The starting design is an antibody Fv modelled against KhpA, a bacterial RNA-binding protein. Its heavy chain lies along a target strand, and its light chain meets the neighbouring helical surface.

Target sequence: MREFLEFVVRQLVDSPDEAIITEIPSGKTIIFRLQLRQSDIGRVIGRNGQTIQAIRALLSSSASRHGQRAALEIVE

Starting design: VH: EVQLVQSGAEVKKPGASVKVSCKASGYIFSDYVFHWVRQAPGQGLEWIGGILAGLDITFYRRKFQGRVTMTADTSTSTVYMELSSLRSEDTAVYYCARATLSNPAYGYWGQGTLVTVSS VL: DVQVTQSPSSLSASVGDRVTITCRSSESVDDPFFFLYLSWYLHKPGKAPQLLIYEISNRASGVPDRFSGSGSGTDFTLTISSLQPEDFATYYCQQSGFGQATFGQGTKVEIK

The predicted pose of the binder on its target:
Amino acid sequence: MREFLEFVVRQLVDSPDEAIITEIPSGKTIIFRLQLRQSDIGRVIGRNGQTIQAIRALLSSSASRHGQRAALEIVE
Amino acid sequence: EVQLVQSGAEVKKPGASVKVSCKASGYIFSDYVFHWVRQAPGQGLEWIGGILAGLDITFYRRKFQGRVTMTADTSTSTVYMELSSLRSEDTAVYYCARATLSNPAYGYWGQGTLVTVSS
Amino acid sequence: DVQVTQSPSSLSASVGDRVTITCRSSESVDDPFFFLYLSWYLHKPGKAPQLLIYEISNRASGVPDRFSGSGSGTDFTLTISSLQPEDFATYYCQQSGFGQATFGQGTKVEIK
Repeated sequence: MREFLEFVVRQLVDSPDEAIITEIPSGKTIIFRLQLRQSDIGRVIGRNGQTIQAIRALLSSSASRHGQRAALEIVE
Repeated sequence: EVQLVQSGAEVKKPGASVKVSCKASGYIFSDYVFHWVRQAPGQGLEWIGGILAGLDITFYRRKFQGRVTMTADTSTSTVYMELSSLRSEDTAVYYCARATLSNPAYGYWGQGTLVTVSS
Repeated sequence: DVQVTQSPSSLSASVGDRVTITCRSSESVDDPFFFLYLSWYLHKPGKAPQLLIYEISNRASGVPDRFSGSGSGTDFTLTISSLQPEDFATYYCQQSGFGQATFGQGTKVEIK
């Protein structure tokens, strides 16, 4: 899951070297922390949030196969 | 009419945590983004972070990362901000505000919650 | 990081005056997905902030037409065409998307 998220995010941003993706287990929840340059946050979110909602749906689907929940934490 | 009602004032000691609630008067739709903004005495407005309440997606200013947790309970139409490891400079009025995915302007604001951190 | 600077920090004015406040961002708002990220807020002591202008130039519901916004790129302006007694407040510009935000330092408009 982290590798998928990392690949997708780095394709979306202008500063992929500043994109840091961390996976943090927390009980039944896996927190995916995205640290991004401020100007790149909008690129990951997409128009009307369409891109980030799609990413969230894929992460959630993958996590639920292992009985887990995915949470997304974006840090600027 | 949309109302955001926040929990009451808090007095805390350095090193403690505070959890402020923000209850919306209506249903929380999945496209709602709730933001937290504070104003310290004599200072301007400072954005802390936000939560896309229905999807467990949070956004934090790096300054607060590691000390702030934002959560939502859609069944009670309530969002929360918890700030830990409090310092005297965290003394401020804390506001919740609501935007949507399609309109990021903060159209609705809570009344504010004074958090005082003193020894 | 995005920095947002307002000018002036304070001003004194009389009822009926035309007031102009400027806002400069360190980054352009020309993001093709979020070019609508410049807003103006009014804030009075003891009250919550109130949205005045969103997307650079659109008045929020219930905001009188004496308030107008303009600008592009990095430079933006809030104009109050004829100041009223209820307009004495602190004004903030904000550059934001829904996942990040930066407020200006504020402009206090006081009675002369």

Binder residues carry H: for heavy or L: for light, and target residues have no prefix. Numbering is sequential along each chain. All structures and binding effects here are computed predictions, with no laboratory measurement behind them.

In and just after CDR-H2, H:D56, H:T58 and H:Y60 form backbone hydrogen bonds along L72, I74 and E76. Salt bridges join H:D56 to R56 and H:R61 to E76. H:I57 rests against R56 and L72, and H:F59 against I45 and I74. In CDR-L3, L:F98 meets I45 and L:Q100 meets I41. Each round modifies the baseline, the best design so far.

Round 1 makes the mutation L:F35Y, and the predicted effect is neutral. This CDR-L1 phenylalanine has no stable partner, while tyrosine reaches G42. The added contact brings no evident benefit, and the baseline stands.

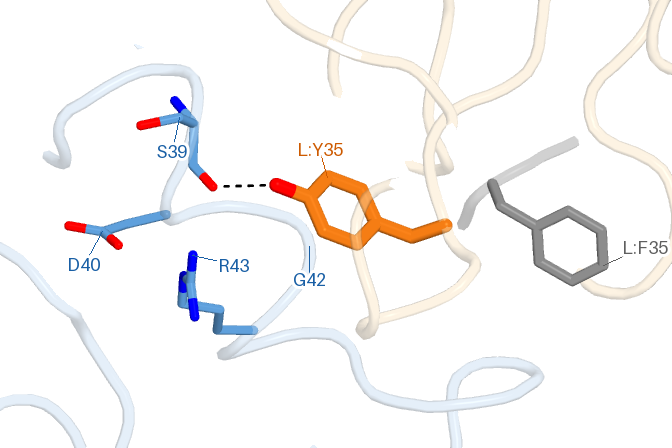
L:F35Y near S39, D40, G42 and R43, with the old binder overlaid on the new pose (old side chain gray, new orange, target residues blue). Here and below, any dashes link polar atoms that lie close in one sampled model; some don't hold up in repeat predictions, and the text doesn't count them.

Round 2 tries L:F98D, with a strongly negative predicted effect. The ring lies against I45 in the baseline, and the variant cannot be placed reliably. A carboxylate probably suits this nonpolar neighbour poorly, so phenylalanine stays.

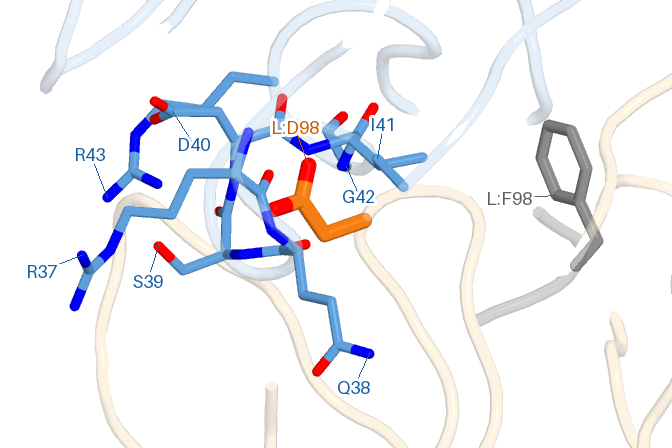
L:F98D overlaid on the earlier pose, beside target residues R37 to R43.

In round 3, H:D56N has a negative predicted effect and is dropped. Aspartate pairs with R56, touches A71 and bonds to the L72 backbone. The variant's placement is uncertain, but asparagine is similar in shape, which points to the lost charge.

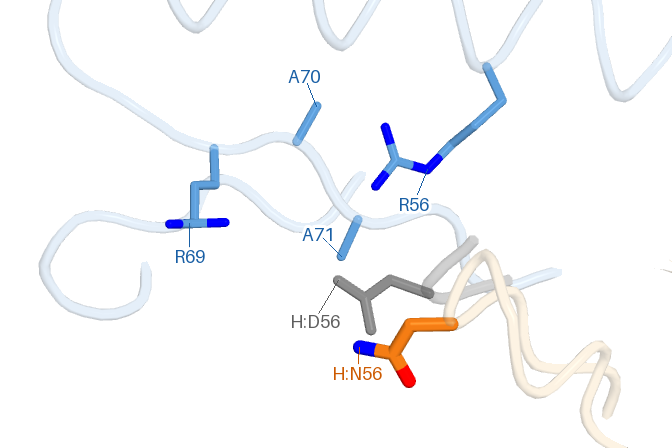
H:D56N with R56, R69, A70 and A71.

Round 4 tests H:D56K, and the predicted effect is negative. Lysine would put a positive charge beside R56 in place of the salt bridge. Repulsion is plausible, though there is no dependable pose to check. Aspartate remains.

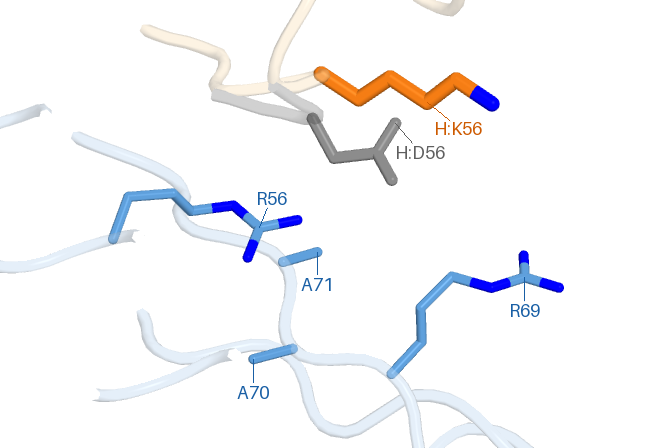
H:D56K overlaid on the earlier pose, near R56, R69, A70 and A71.

For H:I57L in round 5, the predicted effect is negative. Isoleucine fits against R56 and L72, while the leucine variant has no well-defined position. Both are hydrophobic and equal in size, so branching may matter. The baseline is unchanged.

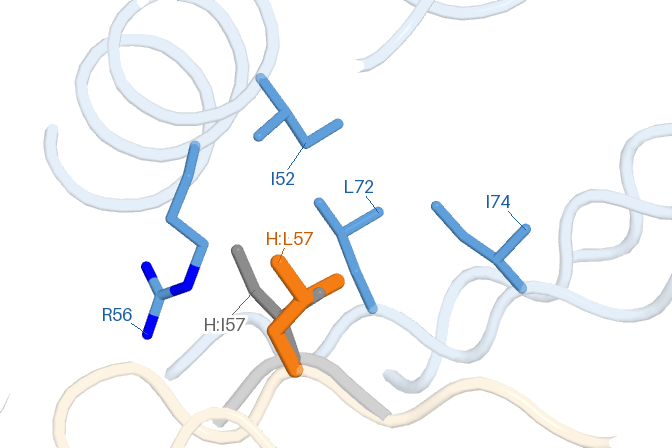
H:I57L among I52, R56, L72 and I74.

Round 6 combines L:F34R and L:F98I for a strongly positive predicted effect. In CDR-L1, L:F34 only grazes R43, whereas arginine lies against S39, though close to the like charge of R43. L:I98 retains I45 and adds N48. Elsewhere, H:I57 gains I52, H:L101 gains N48, and H:R62 hydrogen-bonds to the L36 backbone. The whole Fv seems to seat better, but neither mutation can be credited alone. Both enter the baseline.

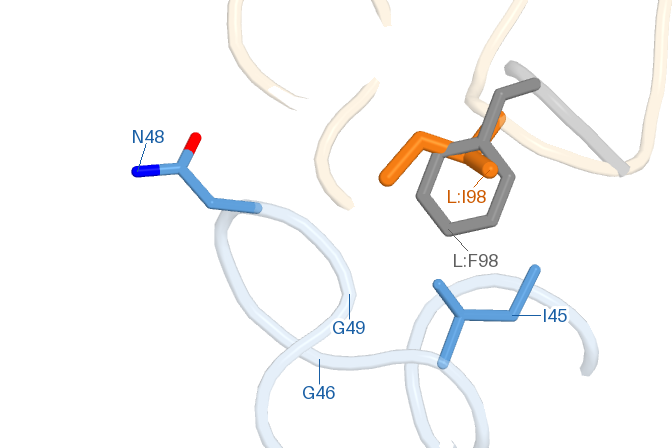
L:F98I beside I45, G46, N48 and G49.

Round 7 introduces L:Q100R, whose predicted effect is strongly negative. Glutamine bonds to the Q38 backbone and touches I41. With arginine the complex is poorly defined, perhaps because the longer, charged side chain does not fit. It is discarded.

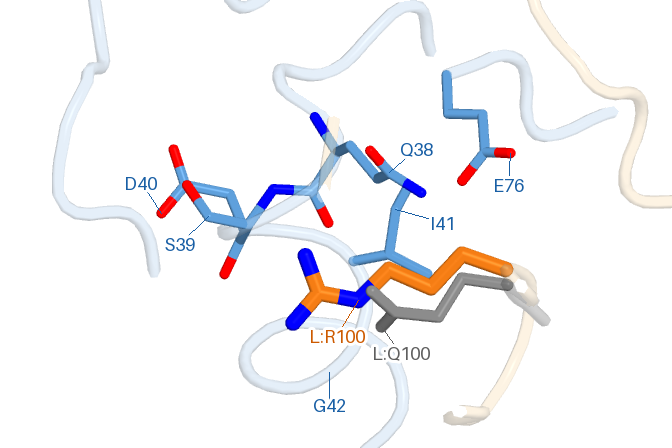
L:Q100R overlaid on the earlier pose, near Q38 to G42 and E76.

With L:Q100S in round 8, the predicted effect is positive. Serine gives up the Q38 bond and only brushes I41 and E76, while H:W47 loses contact with E76. These losses do not explain the gain, although a small residue may ease crowding. Serine is carried forward.

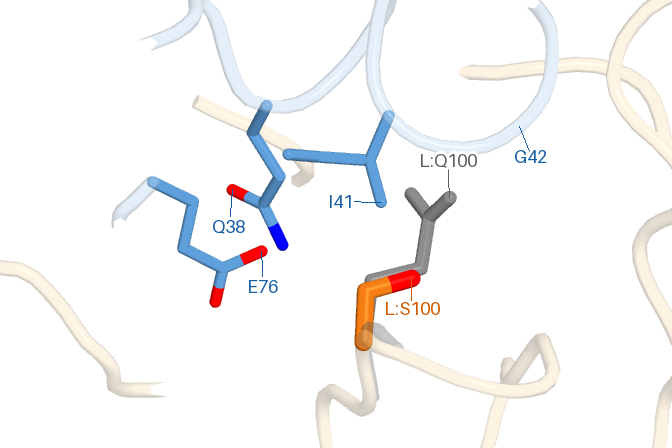
L:Q100S with Q38, I41, G42 and E76.

Round 9 makes L:R34P, and the predicted effect is strongly negative. Arginine's contact with S39 disappears, and proline finds no lasting partner. L:F35 gains G42 and L:S100 gains Q38, but the L:D31 salt bridge to R43 goes, as do the hydrogen bonds from H:D56 to L72 and H:R62 to L36. Proline may reshape CDR-L1 and shift the whole Fv. Arginine stays.

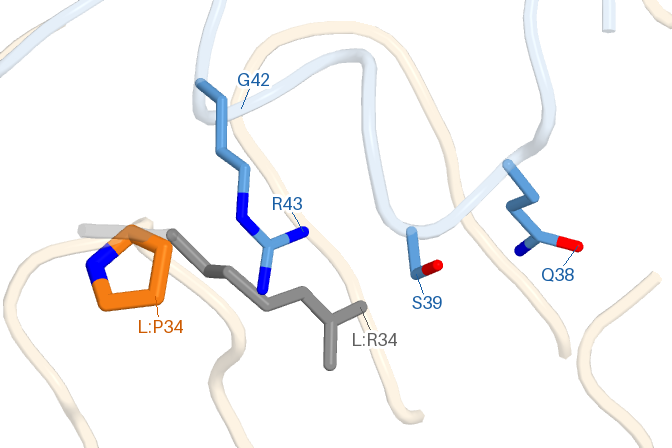
L:R34P near Q38, S39, G42 and R43.

In round 10, L:F33D gives a positive predicted effect. The CDR-L1 ring leans on R43, while aspartate makes only glancing contact with G42 and R43. Negative charge plausibly suits this basic patch even without a salt bridge of its own. The mutation joins the baseline.

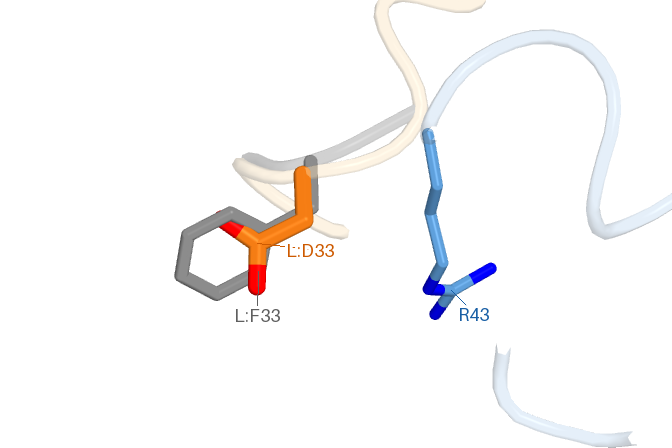
L:F33D beside R43.

Round 11 pairs H:L55E with L:F35Y, and the predicted effect is neutral. In CDR-H2, glutamate keeps the backbone hydrogen bond to R56 but loses leucine's contact with Q53. Tyrosine covers G46 and R47, just as phenylalanine now does. Neither is adopted.

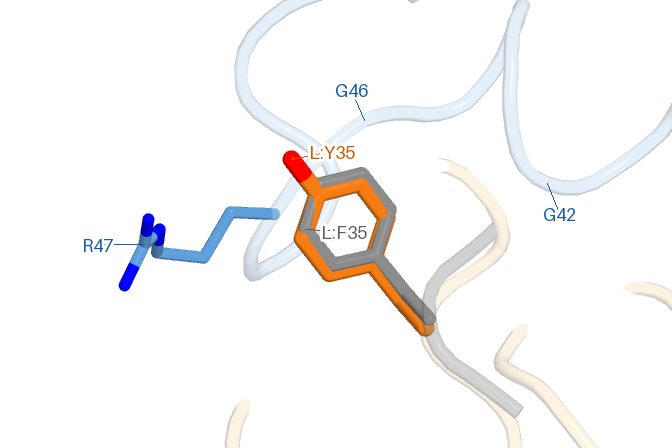
L:F35Y with G42, G46 and R47.

Round 12 tries H:L55Q with L:F35D, leaving predicted binding about the same. Glutamine hydrogen-bonds to Q53 and adds packing against R56. Aspartate leaves R47, touches G42, I45 and G46, and forms a backbone bond with G42. L:E27 gains S39 and L:R34 gains G42, but H:I57 loses I52, and H:L101 and L:I98 lose N48. Gains and losses may cancel, and the baseline holds.

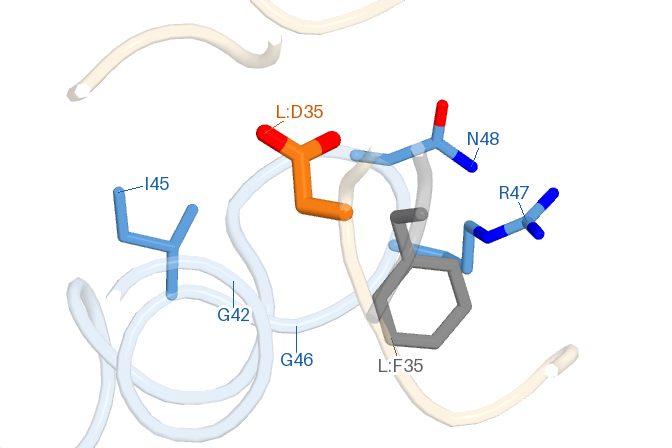
L:F35D among G42, I45, G46, R47 and N48.

The predicted effect of H:I57L plus H:L101I, in round 13, is negative. H:L57 keeps I52 and L72 but trades R56 for I74, while H:I101 in CDR-H3 still meets N48. Since H:I57L is also unfavourable alone, it is the likelier cause. Both are dropped.

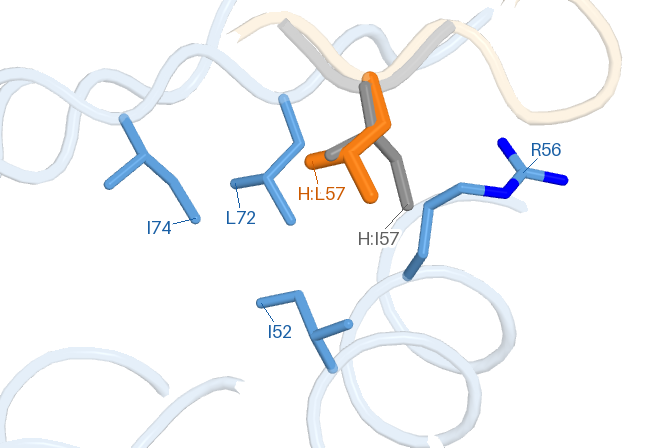
H:I57L with I52, R56, L72 and I74.

Round 14 tests H:L101Q, with a neutral predicted effect. Glutamine preserves the N48 contact and adds a hydrogen bond to Q53, which may only repay the cost of taking an amide out of water. Leucine remains.

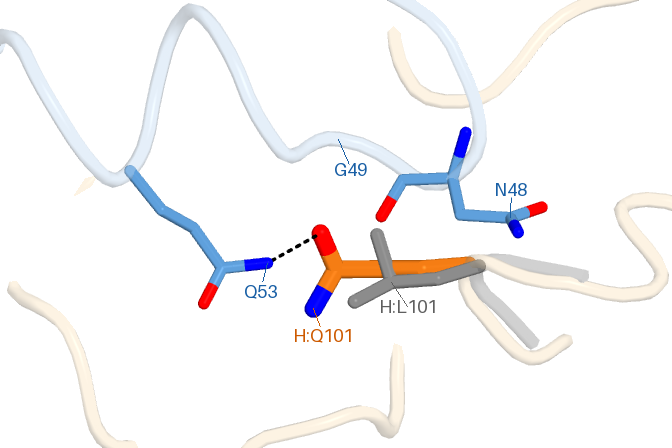
H:L101Q near N48, G49 and Q53.

In round 15, H:I57M and L:G99N together have a strongly negative predicted effect. In the baseline, H:I57 nestles among I52, R56 and L72, and L:G99 skims I41, I45 and E76. The variant's pose is unreliable. Methionine may fit poorly, or asparagine may crowd CDR-L3, and neither is kept.

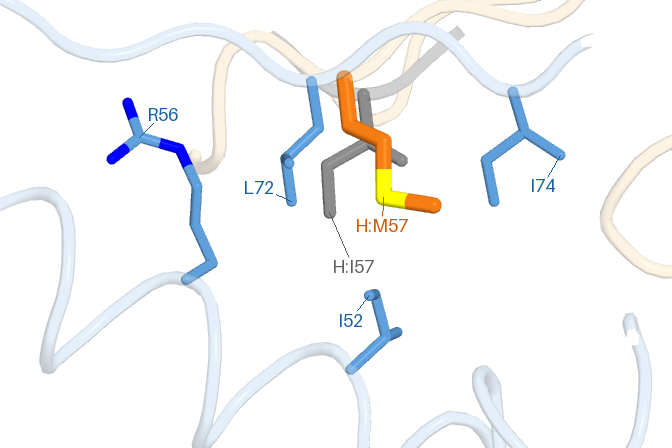
H:I57M among I52, R56, L72 and I74.

Round 16 joins L:F35I to L:I98L, and the predicted effect is strongly negative. L:I35 still meets G46 and R47, and L:L98 still meets I45 and N48, so the local contacts offer no explanation. L:R34 leaves R43 for a salt bridge with D14 and a hydrogen bond to S39, while H:R62 loses its L36 bond. The pair is set aside.

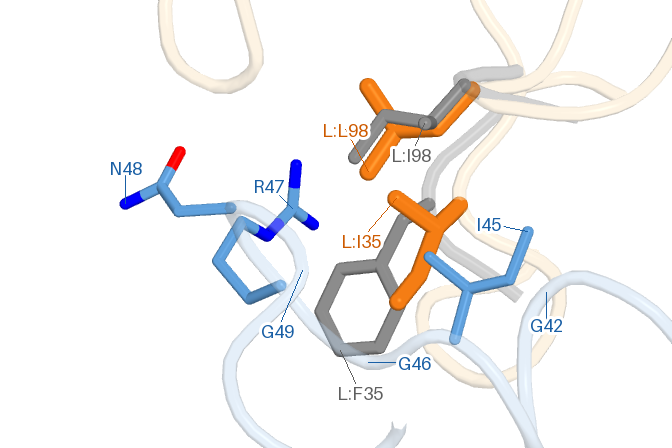
L:I98L and L:F35I beside G42 and I45 to G49.

For L:F35E with L:I98W in round 17, the predicted effect is strongly negative. Both positions keep their partners, and glutamate adds G42. L:E27 gains S39 and L:S100 bonds to Q38, but again L:R34 trades R43 for D14 and H:R62 loses L36. Because L:35 tolerates other replacements, losing isoleucine at L:98 is the likelier cause in both pairs, though it is not isolated. The baseline stands.

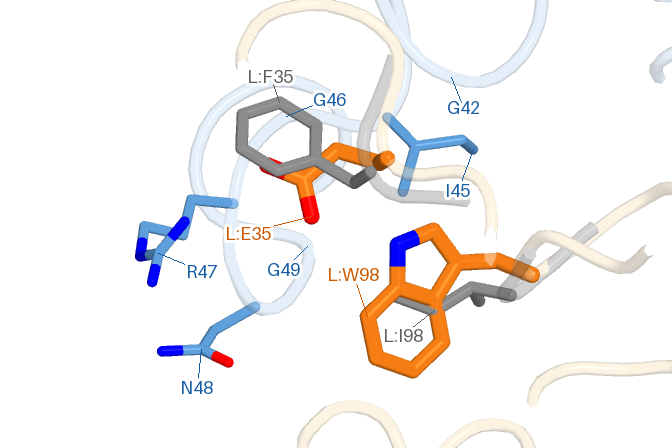
L:I98W and L:F35E beside G42 and I45 to G49.

The best design overall is the baseline from round 10, carrying L:F33D, L:F34R, L:F98I and L:Q100S. Their combined predicted effect relative to the start is strongly positive, and the interface is modelled with confidence.

Final design: VH: EVQLVQSGAEVKKPGASVKVSCKASGYIFSDYVFHWVRQAPGQGLEWIGGILAGLDITFYRRKFQGRVTMTADTSTSTVYMELSSLRSEDTAVYYCARATLSNPAYGYWGQGTLVTVSS VL: DVQVTQSPSSLSASVGDRVTITCRSSESVDDPDRFLYLSWYLHKPGKAPQLLIYEISNRASGVPDRFSGSGSGTDFTLTISSLQPEDFATYYCQQSGIGSATFGQGTKVEIK

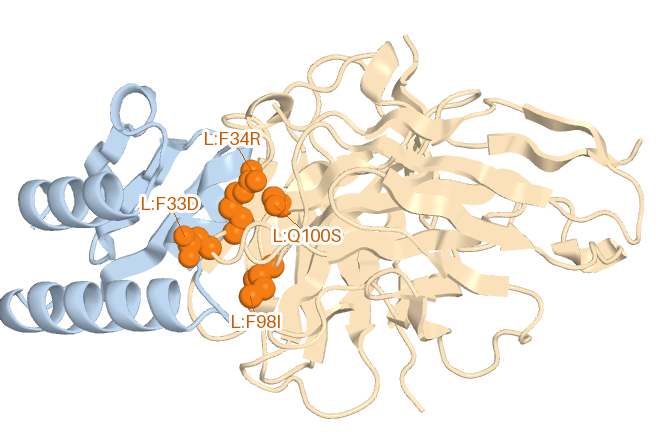
The final complex, with the target pale blue, the binder pale orange and the side chains that differ from the start as orange spheres.

Against KhpA, the predictions favour a heavy chain that pairs its backbone with L72, I74 and E76, supported by H:F59 on I45 and I74 and by H:R61 and H:R62 around E76. They prefer aspartate at H:56, which in the final design forms salt bridges with R56 and R69, and isoleucine at H:57, against I52, R56 and L72.

In the light chain, they favour hydrophobic isoleucine at L:98, against I45 and N48, together with arginine at L:34 beside S39. Small serine suits L:100, and acidic residues at L:31 and L:33 suit the area around R43. H:55, H:101 and L:35 accept some polar replacements, but extra hydrogen bonds there bring no predicted gain.

The predictions argue against removing the negative charge at H:56, and against leucine at H:57, aspartate at L:98, arginine at L:100 and proline at L:34. Leucine or tryptophan at L:98, methionine at H:57 and asparagine at L:99 are also suspect, though each appears only alongside another mutation.